Editing a nanobody against a bacterial copper-binding protein

Target, a copper-binding protein from Pseudomonadota, or possibly one domain of it: MGKPAAGQTVHMANGKVTTVDTGTNVVTLAHEPVKSLNWPVMTMGFQVKDKMLLDKLIVGKTVDFEFTQAAKGYVITNE

Starting nanobody: QVQLVESGGGSVQAGGSLRLSCAASGNISELYQMGWFRQGPGKEREGVASIILRSGKTYYTDSVKGRFTISQDNAKNTIYLQMNSLKPEDTAMYFCAGATFVHYGYIMDQFYSYWGRGTQVTVSS

Modelled complex:
């Protein structure tokens, strides 16, 4: 069971893209605090499964994005 | 599908040293970061040290800075925790953990997907 359950909480964040790894589809962002998870300012990797979304995440760009928790980490679902 | 096995725990007098090892096996290409956590008697599990496997960058909780060193041997898929100047308050079950993404600074157990069974460290005064 790798998929999140239906009704998975969507979290909102704002952050600057620091790296994009197209071989693994992992994007690292330096993000502002995420209140819904009580996360501080930090830099961390997110999985991006949607190729069109991945193409919008450009190193140096600050984005508002949405993500969910998956079985193995966090997945960006919208930008 | 990653297994983590700790070793090197034991009993030591205050001021002593121990070196913990954690060997990873299975789908180890999934791992981006590994770390050590500990849980003392009657306490919540806390992060101790973490290492980003590709860069070798390390992070420590304040209570162990200058005393503990995390390191890696990529040829053996193993990380280590060198624990020097041990104190009775370092007594805990020490757990190895693995994460499938990188995270900088904070050592939070919610970021780790794979866990070992732990190895006991006991520091007597």
């Amino acid at each position: 069971m790798g998929k999140p359950a239906a009704g998975q909480t969507v979290h909102m964040a704002n952050g600057k893209v620091t790296t994009v790894d197209t071989g693994t589809n992992v994007v690292t962002l330096a993000h502002e605090p995420v209140k819904s998870l009580n996360w501080p300012v930090m830099t961390m990797g997110f999985q991006v499964k949607d190729k069109m979304l991945l193409d919008k995440l450009i190193v140096g760009k600050t984005v508002d994005f949405e993500f969910t928790q998956a079985a193995k980490g966090y997945v960006i679902t919208n930008e | 599908q990653v297994q983590l096995v700790e070793s090197g725990g034991g009993s030591v007098q205050a001021g002593g040293s121990l070196r913990l090892s954690c060997a990873a096996s299975g789908n180890i290409s999934e791992l981006y970061q590994m770390g050590w956590f500990r849980q003392g008697p009657g306490k919540e599990r806390e992060g101790v040290a973490s290492i980003i496997l590709r860069s070798g960058k390390t992070y420590y909780t304040d209570s162990v800075k200058g005393r503990f060193t995390i390191s890696q041997d990529n040829a053996k898929n193993t990380i280590y925790l060198q624990m020097n100047s041990l104190k009775p308050e370092d007594t805990a079950m020490y757990f190895c953990a693995g994460a499938t993404f990188v995270h900088y600074g904070y050592i939070m157990d919610q970021f780790y997907s794979y866990w070992g069974r732990g190895t006991q460290v006991t520091v007597s005064s």

The site on the target combines strand residues T28, M42, T43, M44, G45 and Y74 with loop residues W39, P40, V41, K72 and G73. Numbering runs sequentially along each chain, with no antibody scheme. Every edit is to the binder, and each trial builds on the running best, initially the starting nanobody. All structures and outcomes here are computed estimates that only experiments could confirm.

1. Is E30D+H103F+Y104F good or bad for predicted binding? Neither, so the starting design stays. The edits shorten an acidic side chain in CDR1 and remove polar groups from two rings in CDR3. Neither design can be placed reliably on the target, so there are no contacts to explain the result.

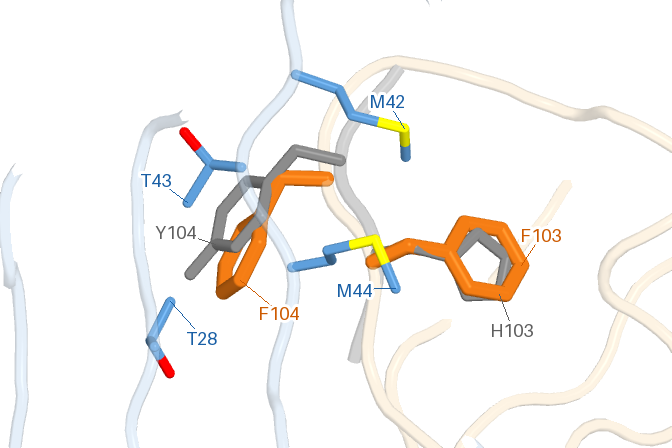
H103F and Y104F near target T28, M42, T43 and M44, with old side chains gray, new ones orange and target residues blue. Here and below, any dashes link polar atoms that lie close in one sampled model; the text follows the consensus of the predictions, so the two can differ.

2. What impact does Y106F+F111G+Y114N have on binding strength? Predicted strength decreases, and the edits are dropped. CDR3 gives up a hydroxyl and two aromatic rings. Losing that much packing surface may be the cost, but the binding position is uncertain both before and after.

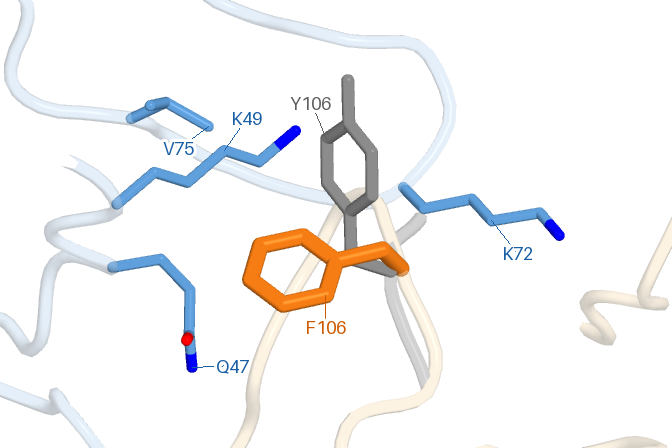
Y106F near target Q47, K49, K72 and V75, with the old binder laid onto the new pose.

3. Does Y32R+H103F+Y106H raise binding? It does in the prediction, and this becomes the running best. The binder now has a well-defined position: its F103 lies against target M42 and M44, while its H106 rests on target P40 and M42 and hydrogen-bonds to the backbone of V41. Binder R32, in CDR1, makes no consistent contact. Flexible, nonpolar methionines are natural partners for a phenyl ring, but H103F also appears in trial 1 without a gain, so it cannot take sole credit.

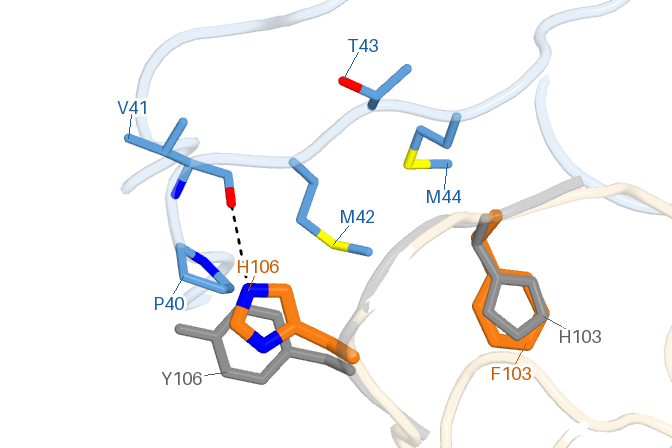
H103F and Y106H beside the target stretch from P40 to M44.

4. How would T100L+F101H change engagement with the target? It greatly weakens modelled engagement and is discarded. In the running best, binder T100 touches target K72 and hydrogen-bonds to its backbone, while binder F101 nestles against target M44, G73 and Y74. Leucine has no hydroxyl and histidine is more polar than phenylalanine, so either could explain why the variant has no dependable placement.

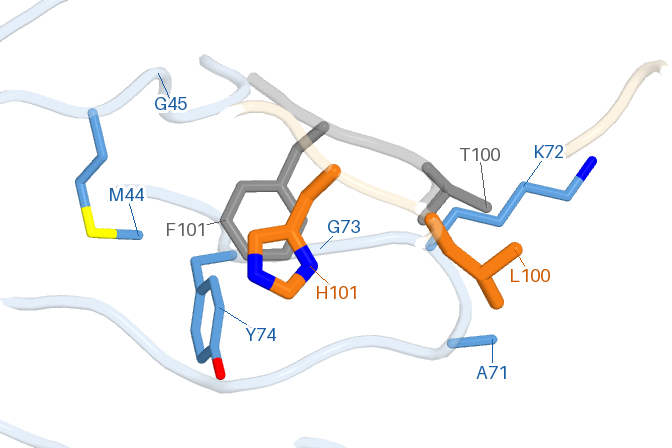
T100L and F101H near target M44, K72, G73 and Y74.

5. Would Y104R+S113T bind better or worse than the running best? Far worse, by prediction, with no trustworthy binding position. Binder Y104 lies against target T43 and shares a backbone hydrogen bond with it, while binder S113 only grazes target A71. Arginine could keep a backbone bond, so its charge or the missing ring may be at fault, though the threonine may contribute. Neither edit is kept.

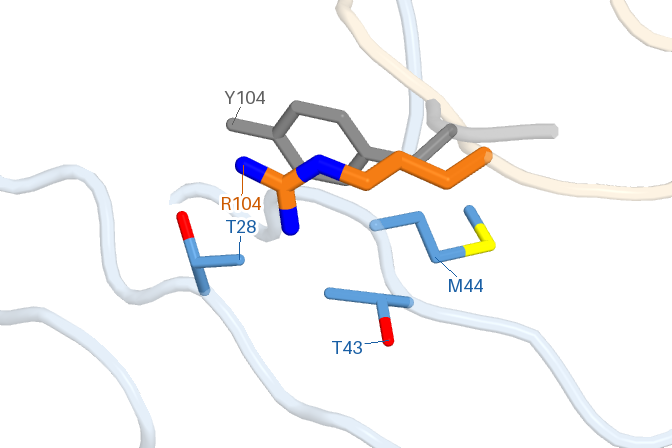
Y104R near target T28, T43 and M44.

6. Is K57S+V102E going to bind the target worse? No, it is predicted to bind better, and both edits carry forward. Binder position 57, in CDR2, has no regular contact either way, and position 102 keeps its backbone hydrogen bond to target G45. Elsewhere, binder F111 gains contact with target M44, while binder Y104 loses its packing against target T43. The benefit may be indirect, as the edited residues gain no contacts themselves.

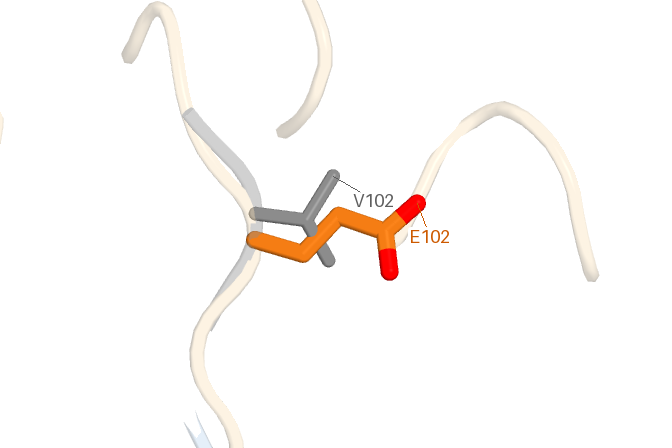
V102E, with no target residue close enough to draw.

7. Is E30R+G105A good or bad for binding? Very bad in the model, so the running best stands. Binder E30 forms a salt bridge with target K72, and arginine would set one positive charge against another. Binder G105 only brushes target V41, but glycine may allow a loop shape that alanine resists. Either change could account for the variant's uncertain placement.

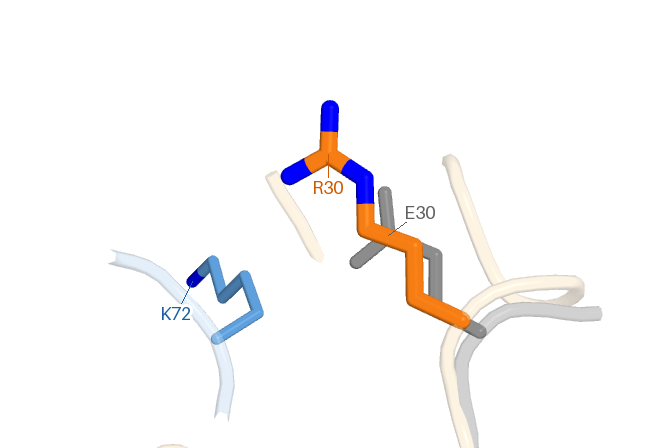
E30R beside target K72.

8. What does F101L+Y104W do to binding strength? Computed strength falls sharply, and the pair is rejected. Binder L101 still touches target G73 and Y74 but no longer reaches M44. Binder W104 keeps the backbone bond to target T43 and adds packing against T28 and T43. Meanwhile, binder T100 loses its hydrogen bond to target K72, and binder H106 slips off target M42. The larger ring's new contacts apparently cannot offset these losses.

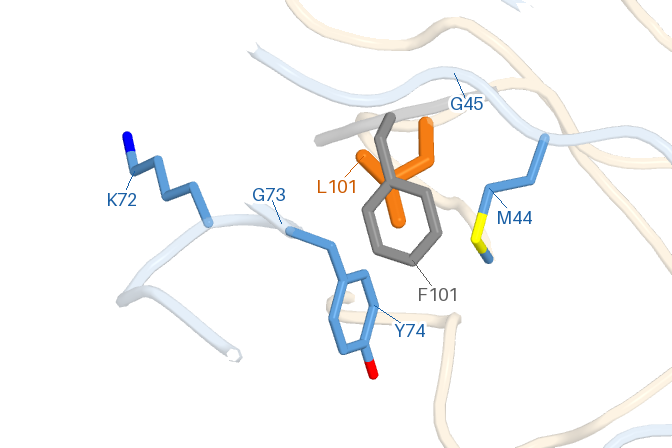
F101L near target M44, G73 and Y74.

9. Does Y104N+Q110Y+F111Y raise binding? It doesn't; it lowers predicted binding steeply and is set aside. Binder F111 sits among target W39, M42, M44 and Y74, a largely nonpolar patch where an added hydroxyl may be unwelcome. The binder also loses its ring at 104 and gains one at 110, where glutamine just skims target W39. With the variant's position unresolved, these effects cannot be separated.

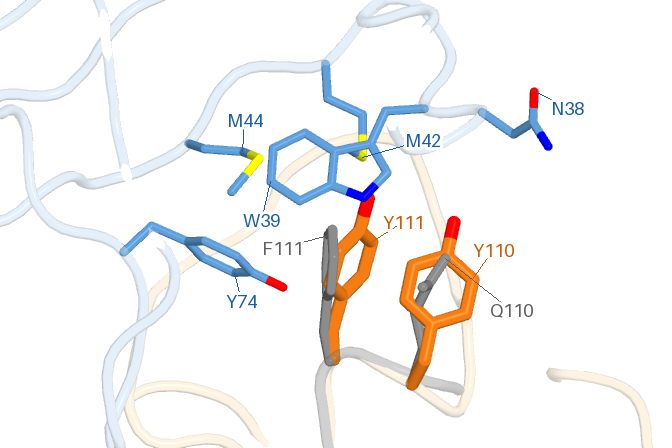
Q110Y and F111Y near target W39, M42, M44 and Y74, with the variant laid onto the earlier design's pose.

10. How would F103N+H106I+F111M alter engagement? It weakens predicted engagement severely, leaving no reliable placement, and is not kept. All three edits remove binder rings from the interface: F103 on target M44, H106 on target P40 and M42, and F111 on the patch around target W39. Isoleucine and methionine are hydrophobic, so shape may matter, although the polar asparagine alone could be responsible.

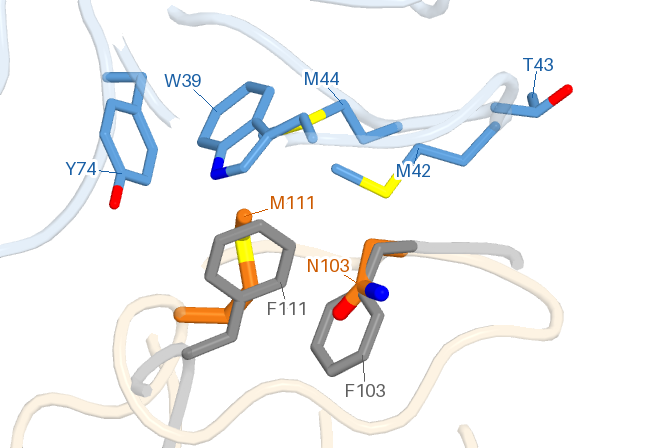
F103N and F111M near target W39, M42, M44 and Y74.

11. Would S57K+E102I+H106Y bind better or worse than the running best? Much worse in the model, so the edits are dropped. They restore the binder's original K57 and Y106 and put a valine-like residue at 102, and the binding position becomes uncertain again. Tyrosine may fit less well than the smaller histidine against target P40 and M42, but this trial also largely undoes the edits of trial 6.

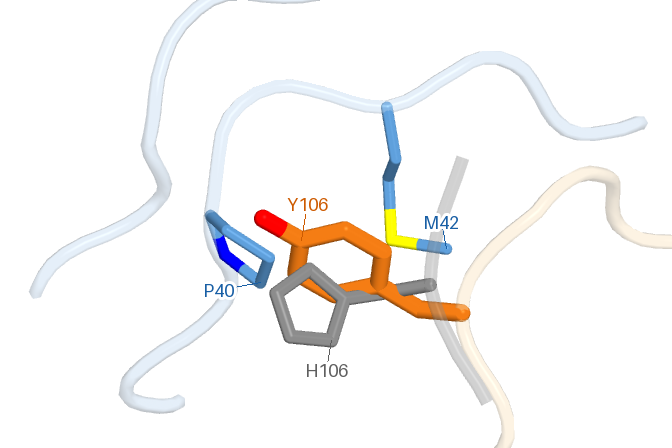
H106Y beside target P40 and M42.

12. Is E30D+R32K+E102G going to bind worse? Yes, it is expected to, and the running best stays. Binder D30 retains the salt bridge to target K72, binder G102 retains the backbone bond to target G45, and binder position 32 still has no stable contact. Binder R54 gains a salt bridge to target D21, but binder F111 loses target M44. One possibility is that glycine makes CDR3 too flexible.

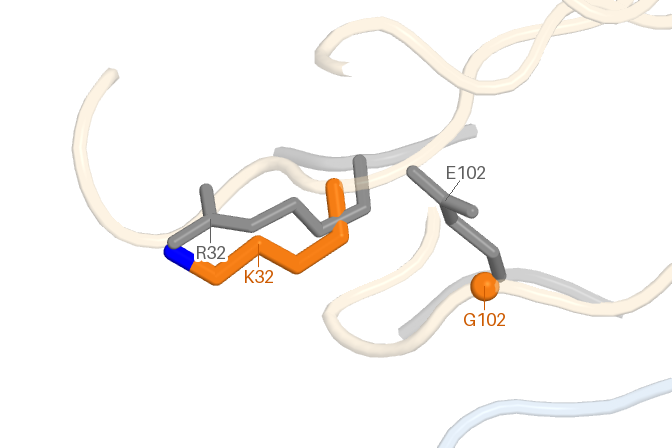
R32K and E102G, with no target residue near enough to show.

13. Is E30D+T58P+D109E good or bad for binding? Good, by prediction, and this becomes the running best. Binder D30 again holds the salt bridge to target K72. Binder positions 58 and 109 have no lasting target contact before or after, yet binder M108 now reaches target W39, perhaps through a small loop adjustment. E30D has now accompanied flat, worse and better outcomes, so its own contribution is unclear.

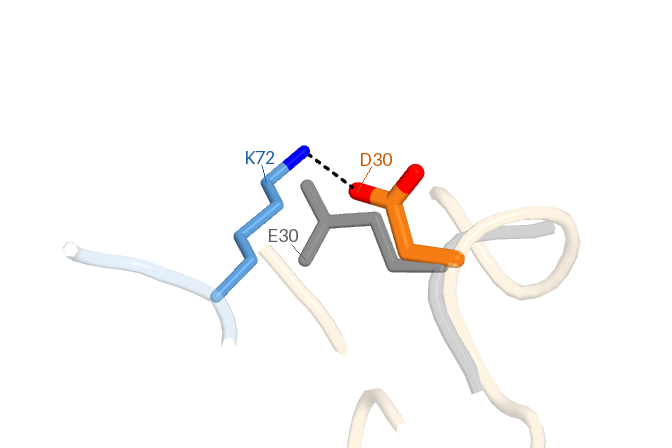
E30D beside target K72.

14. What impact does T100V+F101L+M108E have on binding strength? Predicted strength drops heavily, and the variant, which cannot be placed with confidence, is discarded. Valine resembles threonine in shape but lacks the hydroxyl to bond with the backbone of target K72, and leucine removes the ring at binder 101. Binder M108 lies on target W39, P40 and M42, nonpolar surroundings that probably suit glutamate poorly.

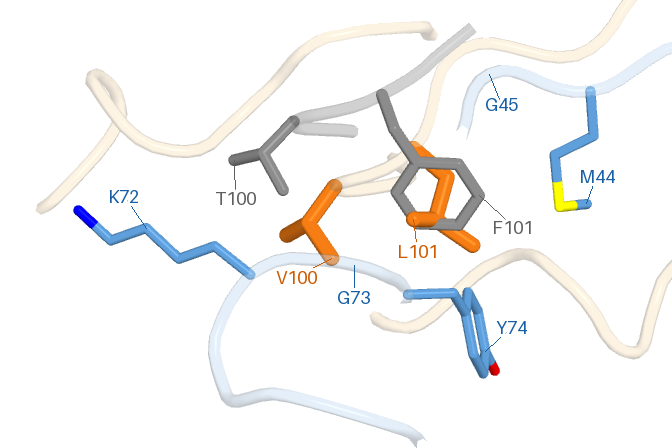
T100V and F101L near target M44, K72, G73 and Y74.

15. Does R32Y+Q33A+I52G raise binding? It does in the computation, and all three edits carry forward. They restore the binder's original Y32 and trim side chains in CDR1 and CDR2. None of these positions touches the target consistently, before or after, so contacts do not explain the gain. Smaller residues might give CDR3 more room to settle.

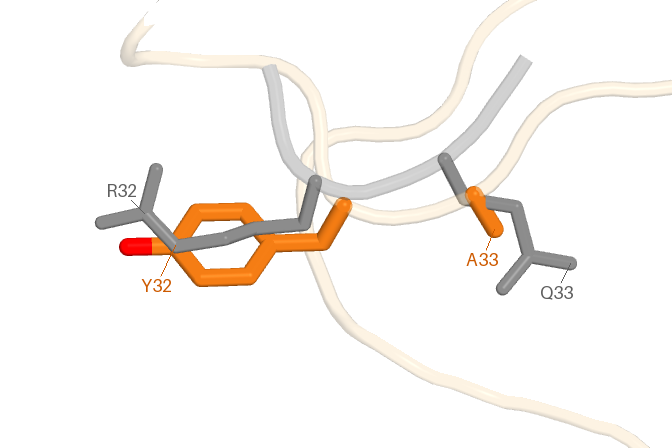
R32Y and Q33A, with no target residue within drawing range.

16. How would T100I+G105A change engagement? It greatly weakens computed engagement and leaves the binding position in doubt, so neither edit stays. Isoleucine cannot make the side-chain hydrogen bond from binder T100 to the backbone of target K72. Alanine adds a methyl where binder G105 lightly touches target V41 and M42. G105A also features in the decline in trial 7, but neither trial tests it alone.

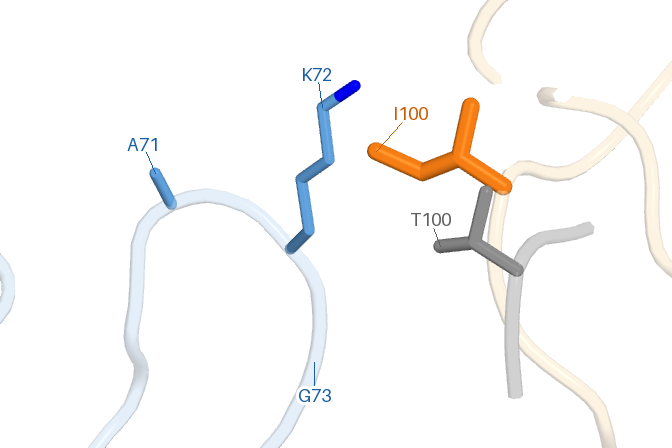
T100I near target A71, K72 and G73.

17. Would T100I+F101L+F103L bind better or worse than the running best? Far worse, as modelled, with no clear placement, and it is rejected. The binder loses the hydroxyl at 100 together with the rings at 101 and 103, both of which lie against target M44. All the replacements are hydrophobic, which suggests that greasiness alone is not enough here.

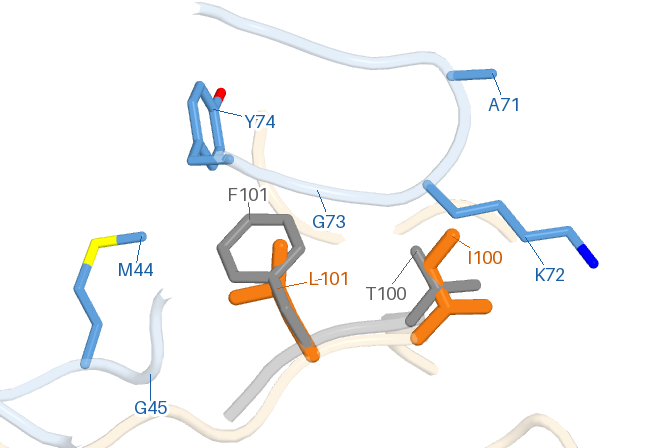
T100I and F101L near target M44, K72, G73 and Y74.

18. Is F101Q+M108V going to bind worse? Yes, it is predicted to bind much worse, and the running best is unchanged. Glutamine brings a polar amide to where binder F101 meets target M44, G73 and Y74. Valine may be too short to span target W39, P40 and M42 as binder M108 does. The variant's placement is too uncertain to confirm either explanation.

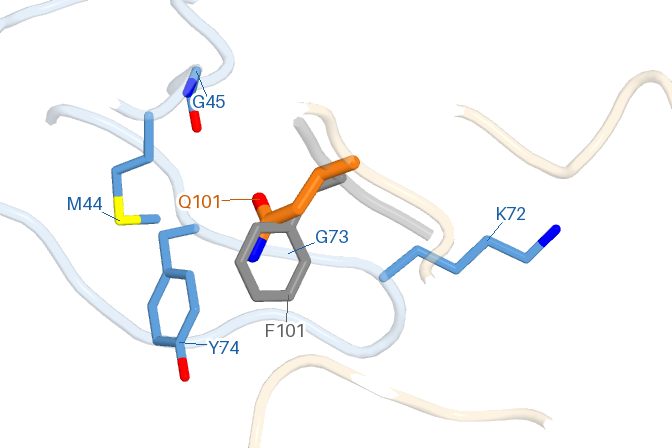
F101Q near target M44, G73 and Y74.

The best design overall comes from trial 15. It carries E30D+Q33A+I52G+K57S+T58P+V102E+H103F+Y106H+D109E, has a confidently modelled interface, and is predicted to bind far better than the starting nanobody.

Final sequence: QVQLVESGGGSVQAGGSLRLSCAASGNISDLYAMGWFRQGPGKEREGVASIGLRSGSPYYTDSVKGRFTISQDNAKNTIYLQMNSLKPEDTAMYFCAGATFEFYGHIMEQFYSYWGRGTQVTVSS

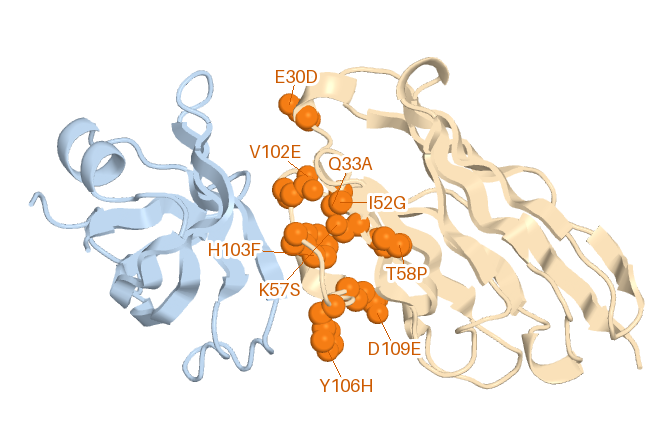
The whole final complex, with the target pale blue, the binder pale orange and side chains that differ from the start as orange spheres.

What does this target want from a binder? The predictions favor a CDR3 that covers the nonpolar surface around target M42 and M44. That means phenylalanine at binder 101, 103 and 111, all meeting target M44, a compact histidine ring at binder 106 against target P40 and M42, and a long, flexible methionine at binder 108 reaching target W39.

Polar contacts appear to hold this surface in register. Binder E102 and Y104 pair their backbones with target G45 and T43, respectively. Target K72 takes a backbone hydrogen bond from binder T100 and a salt bridge from binder position 30, where either aspartate or glutamate serves.

The predictions disfavor variants that lose the hydroxyl at binder 100, swap the interface phenylalanines for aliphatic or more polar residues, shorten or charge M108, put a positive charge at 30 or 104, or replace G105 with alanine. Since the edits always come in groups, each preference is an inference. Overall, the predictions favor preserving the contacting side chains and varying positions that do not touch the target.